Target, a barstar (barnase inhibitor) domain-containing protein from Streptomyces: MRTAQDGGGAVPRPLAAVLDGSTPAGVLTWPADRPVADALAAARDAGWSGAALDLEGALDKAEFMERCARALRLPQWFGRNWDALADCLTDLSWCPAEGGRLLVLTGWQGYASAVPEEWSVFEEVLADAVGYWRGTDTGLAVIMARGAARGGS

Starting binder, a 122-residue nanobody: ELQLVESGGGLVQAGGSLTVSCAASGRLSDYKVLAWSRQAPGKERELVAGISRSGRIKYADTVKGRFTISRDNAKNTLYLQMNSLKPEDTAMYYCAASPSFGMDSLSYYGYWGQGTQVTVSG

The site lies on the target's helices, where acidic Asp83, Glu117, Glu124 and Asp128 sit alongside Ser120 and the more hydrophobic Trp82, Ala86, Val121 and Val125. The nanobody meets it with its CDR2 and CDR3 loops. Residues are numbered sequentially along each chain, without an antibody numbering scheme. Every structure and outcome here is computed, and none is measured.

Could Pro99Tyr, in the binder's CDR3, weaken the interaction with the target?

Prediction: Yes, it likely weakens it greatly, so the starting design remains the running best. Pro99 only grazes the target's Asp83, yet with tyrosine the binder has no reliable pose. So slight a contact does not explain the loss.

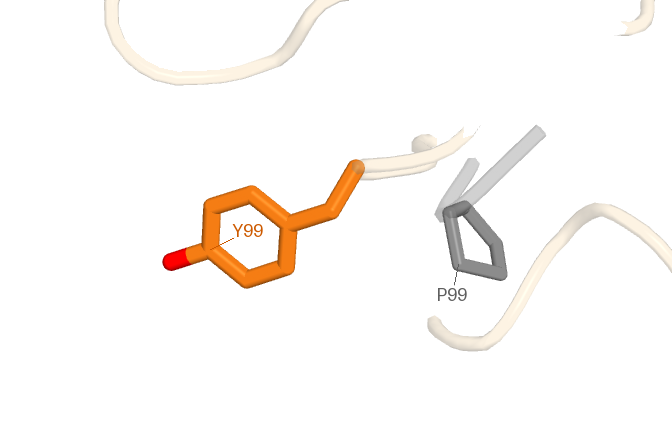
Pro99Tyr, with the old side chain gray and the new one orange; target residues, blue in close-ups, are too distant to be drawn here. Each close-up shows one of several predicted models, with close polar atoms joined by dashes; the discussion ignores those that don't recur across predictions.

Is the Ser52Asp variant a poorer binder than the running best?

Prediction: Yes, a far poorer one. Ser52 in CDR2 hydrogen-bonds to the target's Glu124, whereas the aspartate variant cannot be placed with confidence. A negative charge beside that glutamate is probably repelled.

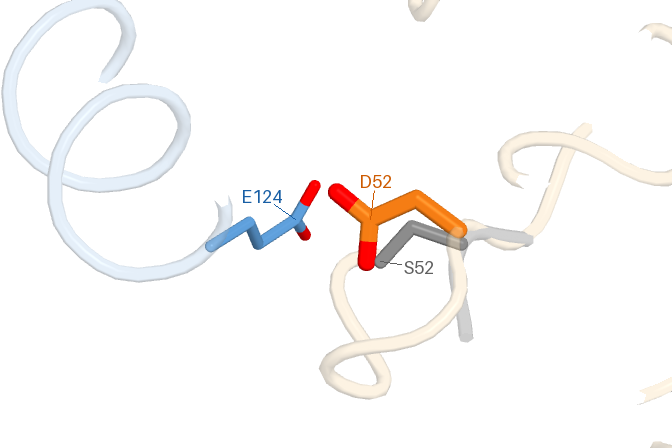
Ser52Asp, laid onto the earlier pose beside the target's Glu124.

How does the Ser100Val variant fare compared with the running best?

Prediction: It fares far worse. Ser100 in CDR3 hydrogen-bonds to the target's Asp83, and no convincing complex emerges with valine. The likely cost is trading a hydroxyl for a branched, nonpolar group next to a carboxylate.

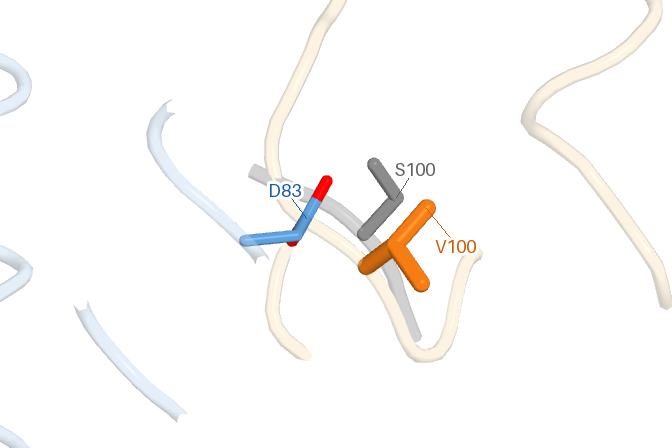
Ser100Val, laid onto the earlier pose beside the target's Asp83.

Will Ser52Arg let the binder engage the target more strongly?

Prediction: No, less strongly. Arginine could in principle replace serine's hydrogen bond to the target's Glu124 with a salt bridge, but the variant's placement is uncertain. Its length may outweigh its favorable charge.

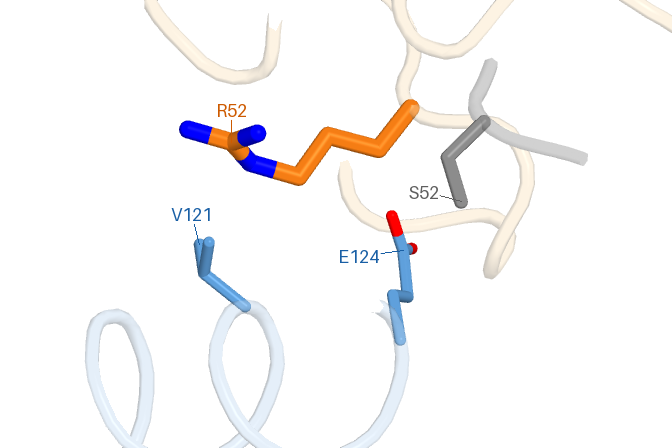
Ser52Arg with the target's Val121 and Glu124.

Is the Ser100Asn variant a stronger binder?

Prediction: No, it is much weaker. Asparagine can donate a hydrogen bond, as serine does to the target's Asp83, but it yields no dependable pose. Together with valine, this suggests that the position needs both small size and a well-placed hydroxyl.

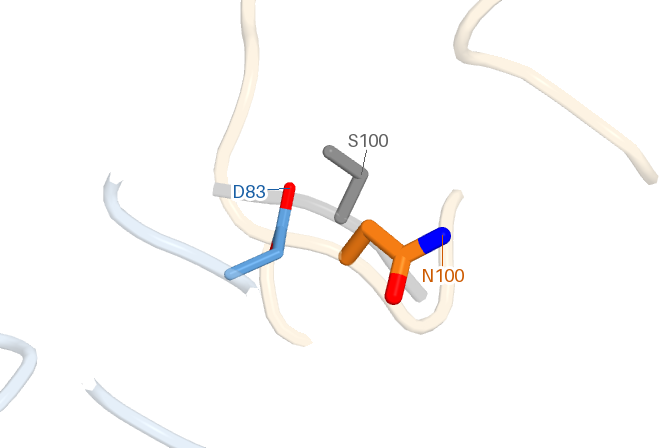
Ser100Asn, overlaid on the earlier pose near the target's Asp83.

Could Arg56Trp weaken the interaction with the target?

Prediction: Unlikely; it should stay similar, and the mutation is not kept. Arg56 in CDR2 lies against the target's Ser120, Val121 and Glu124, forming a salt bridge with the last. Tryptophan rests on Glu124 and Ala127 in a shifted pose.

The binder's Ser52 and Ser54 lose their hydrogen bonds to Glu124, and Ser54 moves off it onto the target's Asp128. Meanwhile, the backbones of the binder's Gly102 and Met103 bond to Glu124, which may offset the losses.

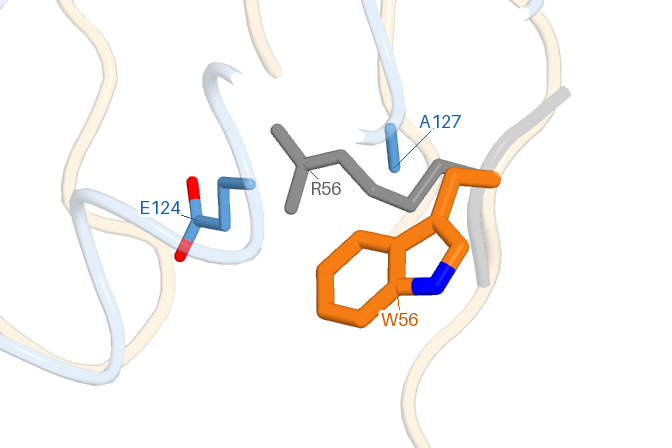
Arg56Trp with the target's Glu124 and Ala127, the old binder laid onto the new pose.

Is the Phe101Leu variant a poorer binder than the running best?

Prediction: Yes, far poorer. Phe101 in CDR3 nestles among the target's Asp83, Ala86, Val121, Glu124, Val125 and Asp128, and its backbone hydrogen-bonds to Asp83. Leucine gives no trustworthy pose. Although hydrophobic, it probably cannot fill the space the ring occupies.

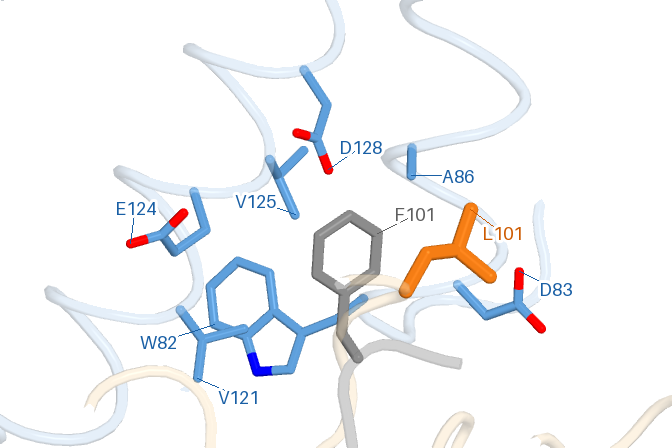
Phe101Leu amid target residues including Asp83, Ala86, Val121 and Val125.

How does the Ser52Tyr variant fare against the target?

Prediction: It fares worse than the running best. Where serine bonds to the target's Glu124, tyrosine leaves the binding arrangement unresolved. Its hydroxyl sits at the end of a bulky ring, probably too far out to do the same job.

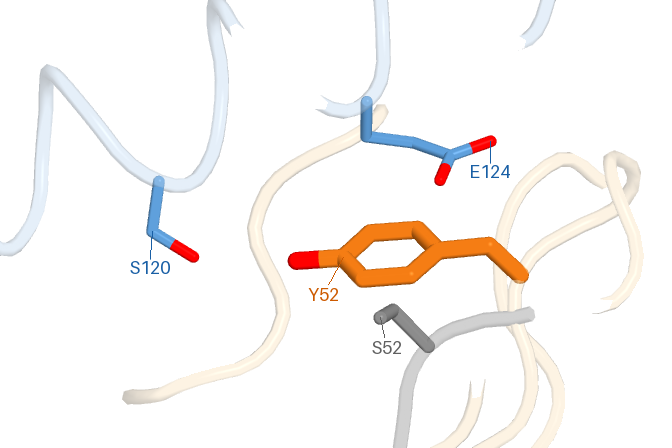
Ser52Tyr with the target's Ser120 and Glu124.

Will Phe101Tyr let the binder engage the target more strongly?

Prediction: Yes, more strongly, and this variant becomes the running best. The residue keeps its backbone bond to the target's Asp83 and its fit against Asp83, Ala86, Val121, Glu124 and Val125. It now also touches Trp82 and hydrogen-bonds to Asp128, which phenylalanine merely leans on. Tyrosine seems to suit a hydrophobic patch with an acidic edge, offering a ring to one and a hydroxyl to the other.

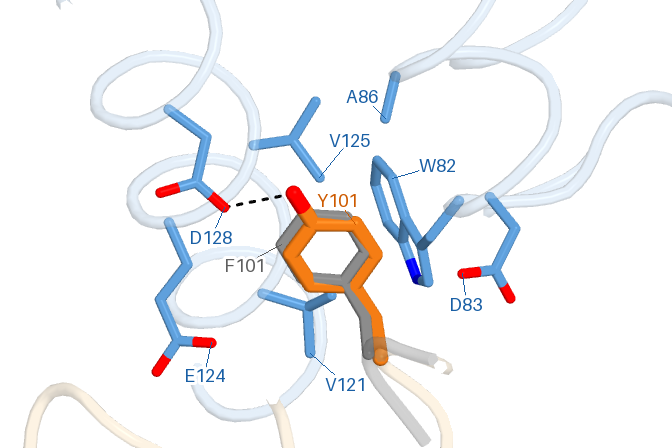
Phe101Tyr amid target residues including Trp82, Asp83, Val121 and Asp128.

Is the Tyr101Gly variant a stronger binder?

Prediction: No, it is far weaker. Glycine removes the ring that meets the target's Trp82, Val121 and Val125, along with the hydroxyl that reaches Asp128, and no credible pose remains. It may also loosen the loop.

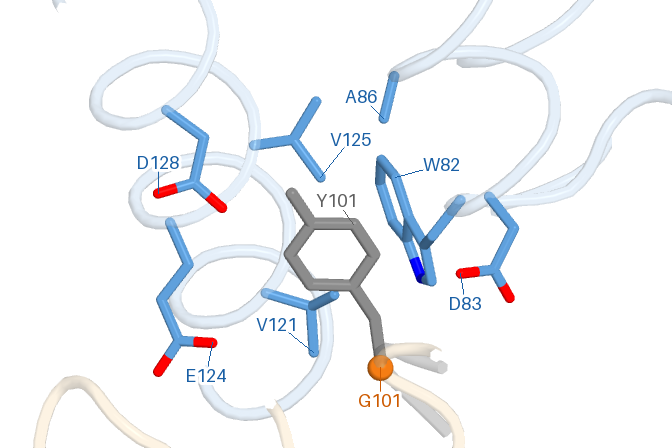
Tyr101Gly, laid onto the earlier pose near the target's Trp82, Val121, Val125 and Asp128.

Could Tyr101Ala weaken the interaction with the target?

Prediction: Yes, it likely weakens it severely. Tyrosine's broad contact again gives way to an uncertain placement. Alanine is less flexible than glycine, so the missing side chain is the more plausible cause in both steps.

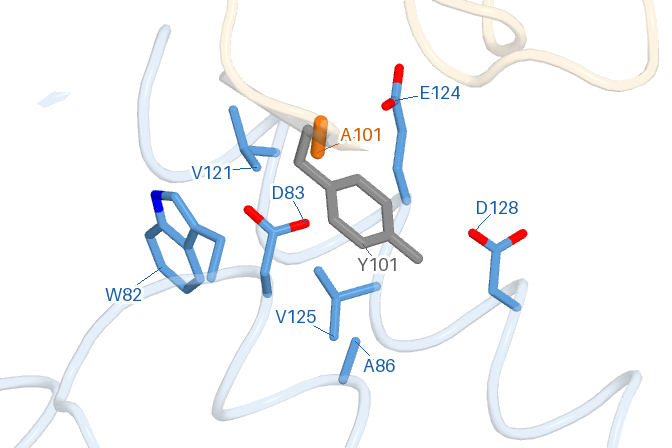
Tyr101Ala, laid onto the earlier pose near the target's Trp82, Ala86, Val121 and Asp128.

With Tyr101 in place, is the Pro99Tyr variant a poorer binder than the running best?

Prediction: No, it is a better binder, and Pro99Tyr/Phe101Tyr is carried forward. Proline and tyrosine both just brush the target's Asp83, so the contacts do not explain the gain. The same mutation is very costly alongside Phe101, which suggests that its effect depends on the rest of the loop.

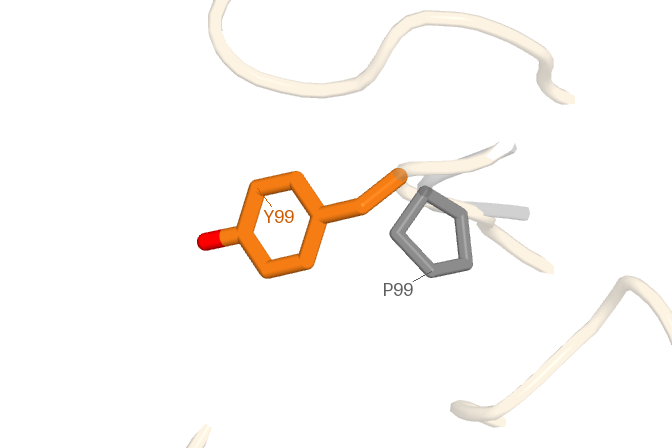
Pro99Tyr, with no target residue near enough to be drawn.

Briefly, how does the Ser54Gly variant fare compared with the running best?

Prediction: It fares better, and the mutation joins the running best. Ser54 in CDR2 sits against the target's Glu124 and hydrogen-bonds to it, while glycine hardly reaches it. Lost contact does not account for an improvement. Glycine may let the loop turn more comfortably while the binder's Ser52 and Arg56 continue to hold Glu124.

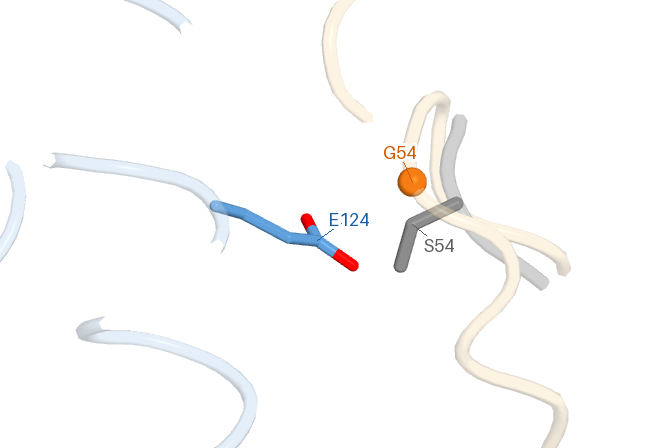
Ser54Gly beside the target's Glu124.

Will Arg56Tyr let the binder engage the target more strongly?

Prediction: No, much less strongly. Tyrosine lies against the target's Glu117 and Ser120, giving up arginine's contact with Val121 and Glu124, salt bridge included. A new backbone hydrogen bond from the binder's Gly54 to Glu124 apparently falls short of replacing these. Tryptophan may escape this penalty in the earlier step because it stays on Glu124 and gains other bonds as the pose shifts.

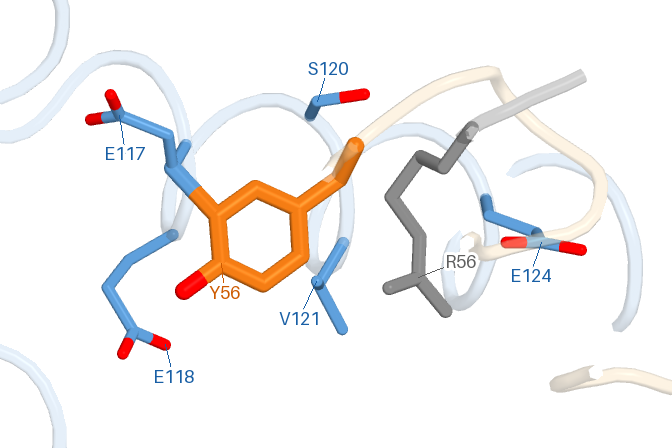
Arg56Tyr with the target's Glu117, Glu118, Ser120, Val121 and Glu124.

Is the Tyr101Leu variant a stronger binder?

Prediction: No, it is a much weaker binder. Leucine retains the backbone bond to the target's Asp83 and touches Trp82 and Val121, but no longer reaches Ala86, Glu124, Val125 or Asp128. It appears to cover too little of the patch.

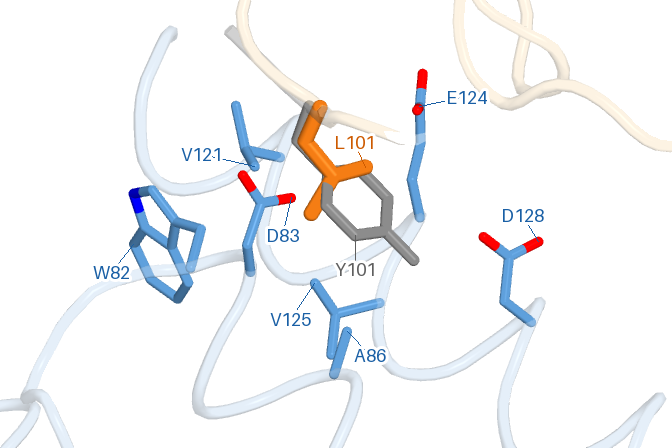
Tyr101Leu amid target residues including Trp82, Asp83, Val121 and Val125.

Could Tyr101Phe weaken the interaction with the target?

Prediction: Yes, it likely weakens it sharply. Phenylalanine preserves most of the ring contacts and the backbone bond to the target's Asp83, but loses the hydrogen bond to Asp128 and the contact with Trp82. Only the hydroxyl differs, so this step isolates its predicted value.

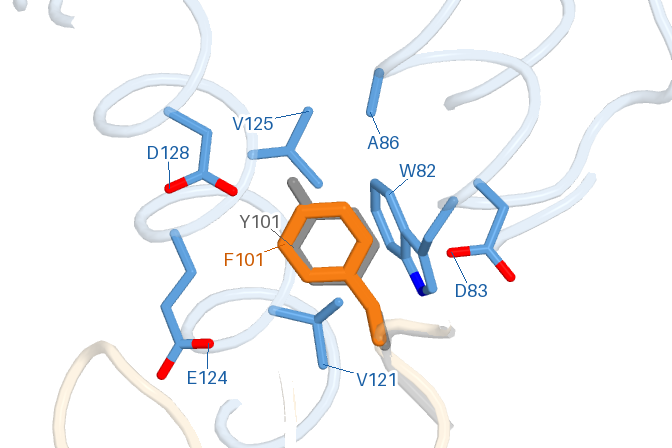
Tyr101Phe amid target residues including Trp82, Asp83, Val125 and Asp128.

Is the Arg53Lys variant a poorer binder than the running best?

Prediction: No, it is about equivalent, and arginine stays. Arg53 in CDR2 forms a salt bridge with the target's Asp128, whereas lysine only skims Glu124 and Asp128. The bridge may contribute little, or a positive charge nearby may be enough.

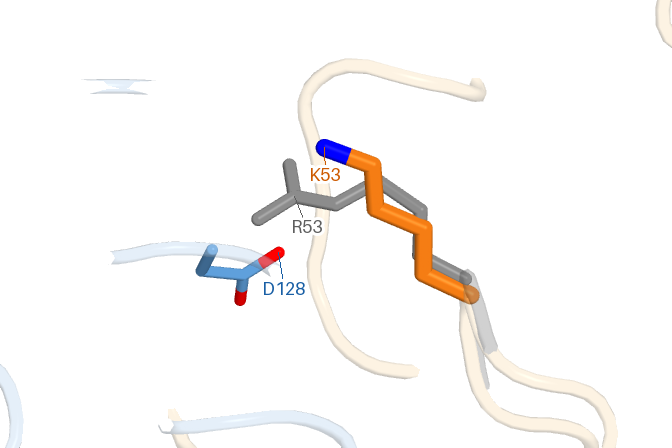
Arg53Lys beside the target's Asp128.

The best design overall is Ser54Gly/Pro99Tyr/Phe101Tyr: ELQLVESGGGLVQAGGSLTVSCAASGRLSDYKVLAWSRQAPGKERELVAGISRGGRIKYADTVKGRFTISRDNAKNTLYLQMNSLKPEDTAMYYCAASYSYGMDSLSYYGYWGQGTQVTVSG

It is predicted to bind far better than the starting design, with moderate confidence in the modelled interface.

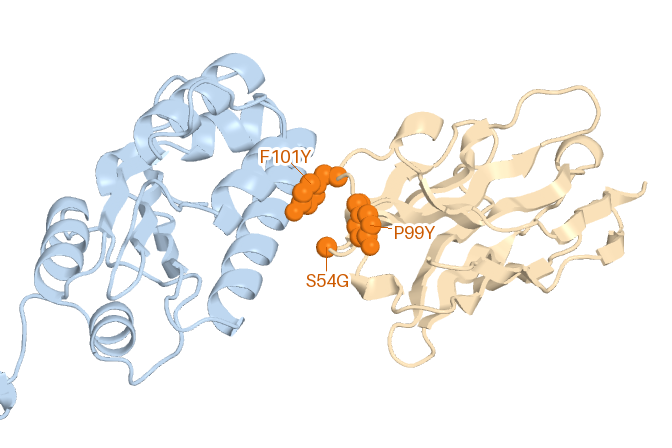
The whole final complex, with the target pale blue, the binder pale orange and the side chains that differ from the start as orange spheres.

What does this target want from a binder?

The predictions favor tyrosine at binder position 101, with its ring against the target's Trp82, Ala86, Val121 and Val125 and its hydroxyl at Asp128. Around it, they favor small hydrogen-bond donors facing the target's acids: Ser100 for Asp83 and Ser52 for Glu124. Arginine at binder position 56 adds packing and a salt bridge to Glu124, while position 53 accepts arginine or lysine. Glycine is preferred at 54, and tyrosine at 99 helps only in the design that already has Tyr101.

The predictions argue against shrinking residue 101 or removing its hydroxyl, placing acidic or bulky side chains at 52, and putting valine or asparagine at 100. The aromatic replacements tried at 56 bring no expected gain, and tyrosine there brings a large loss.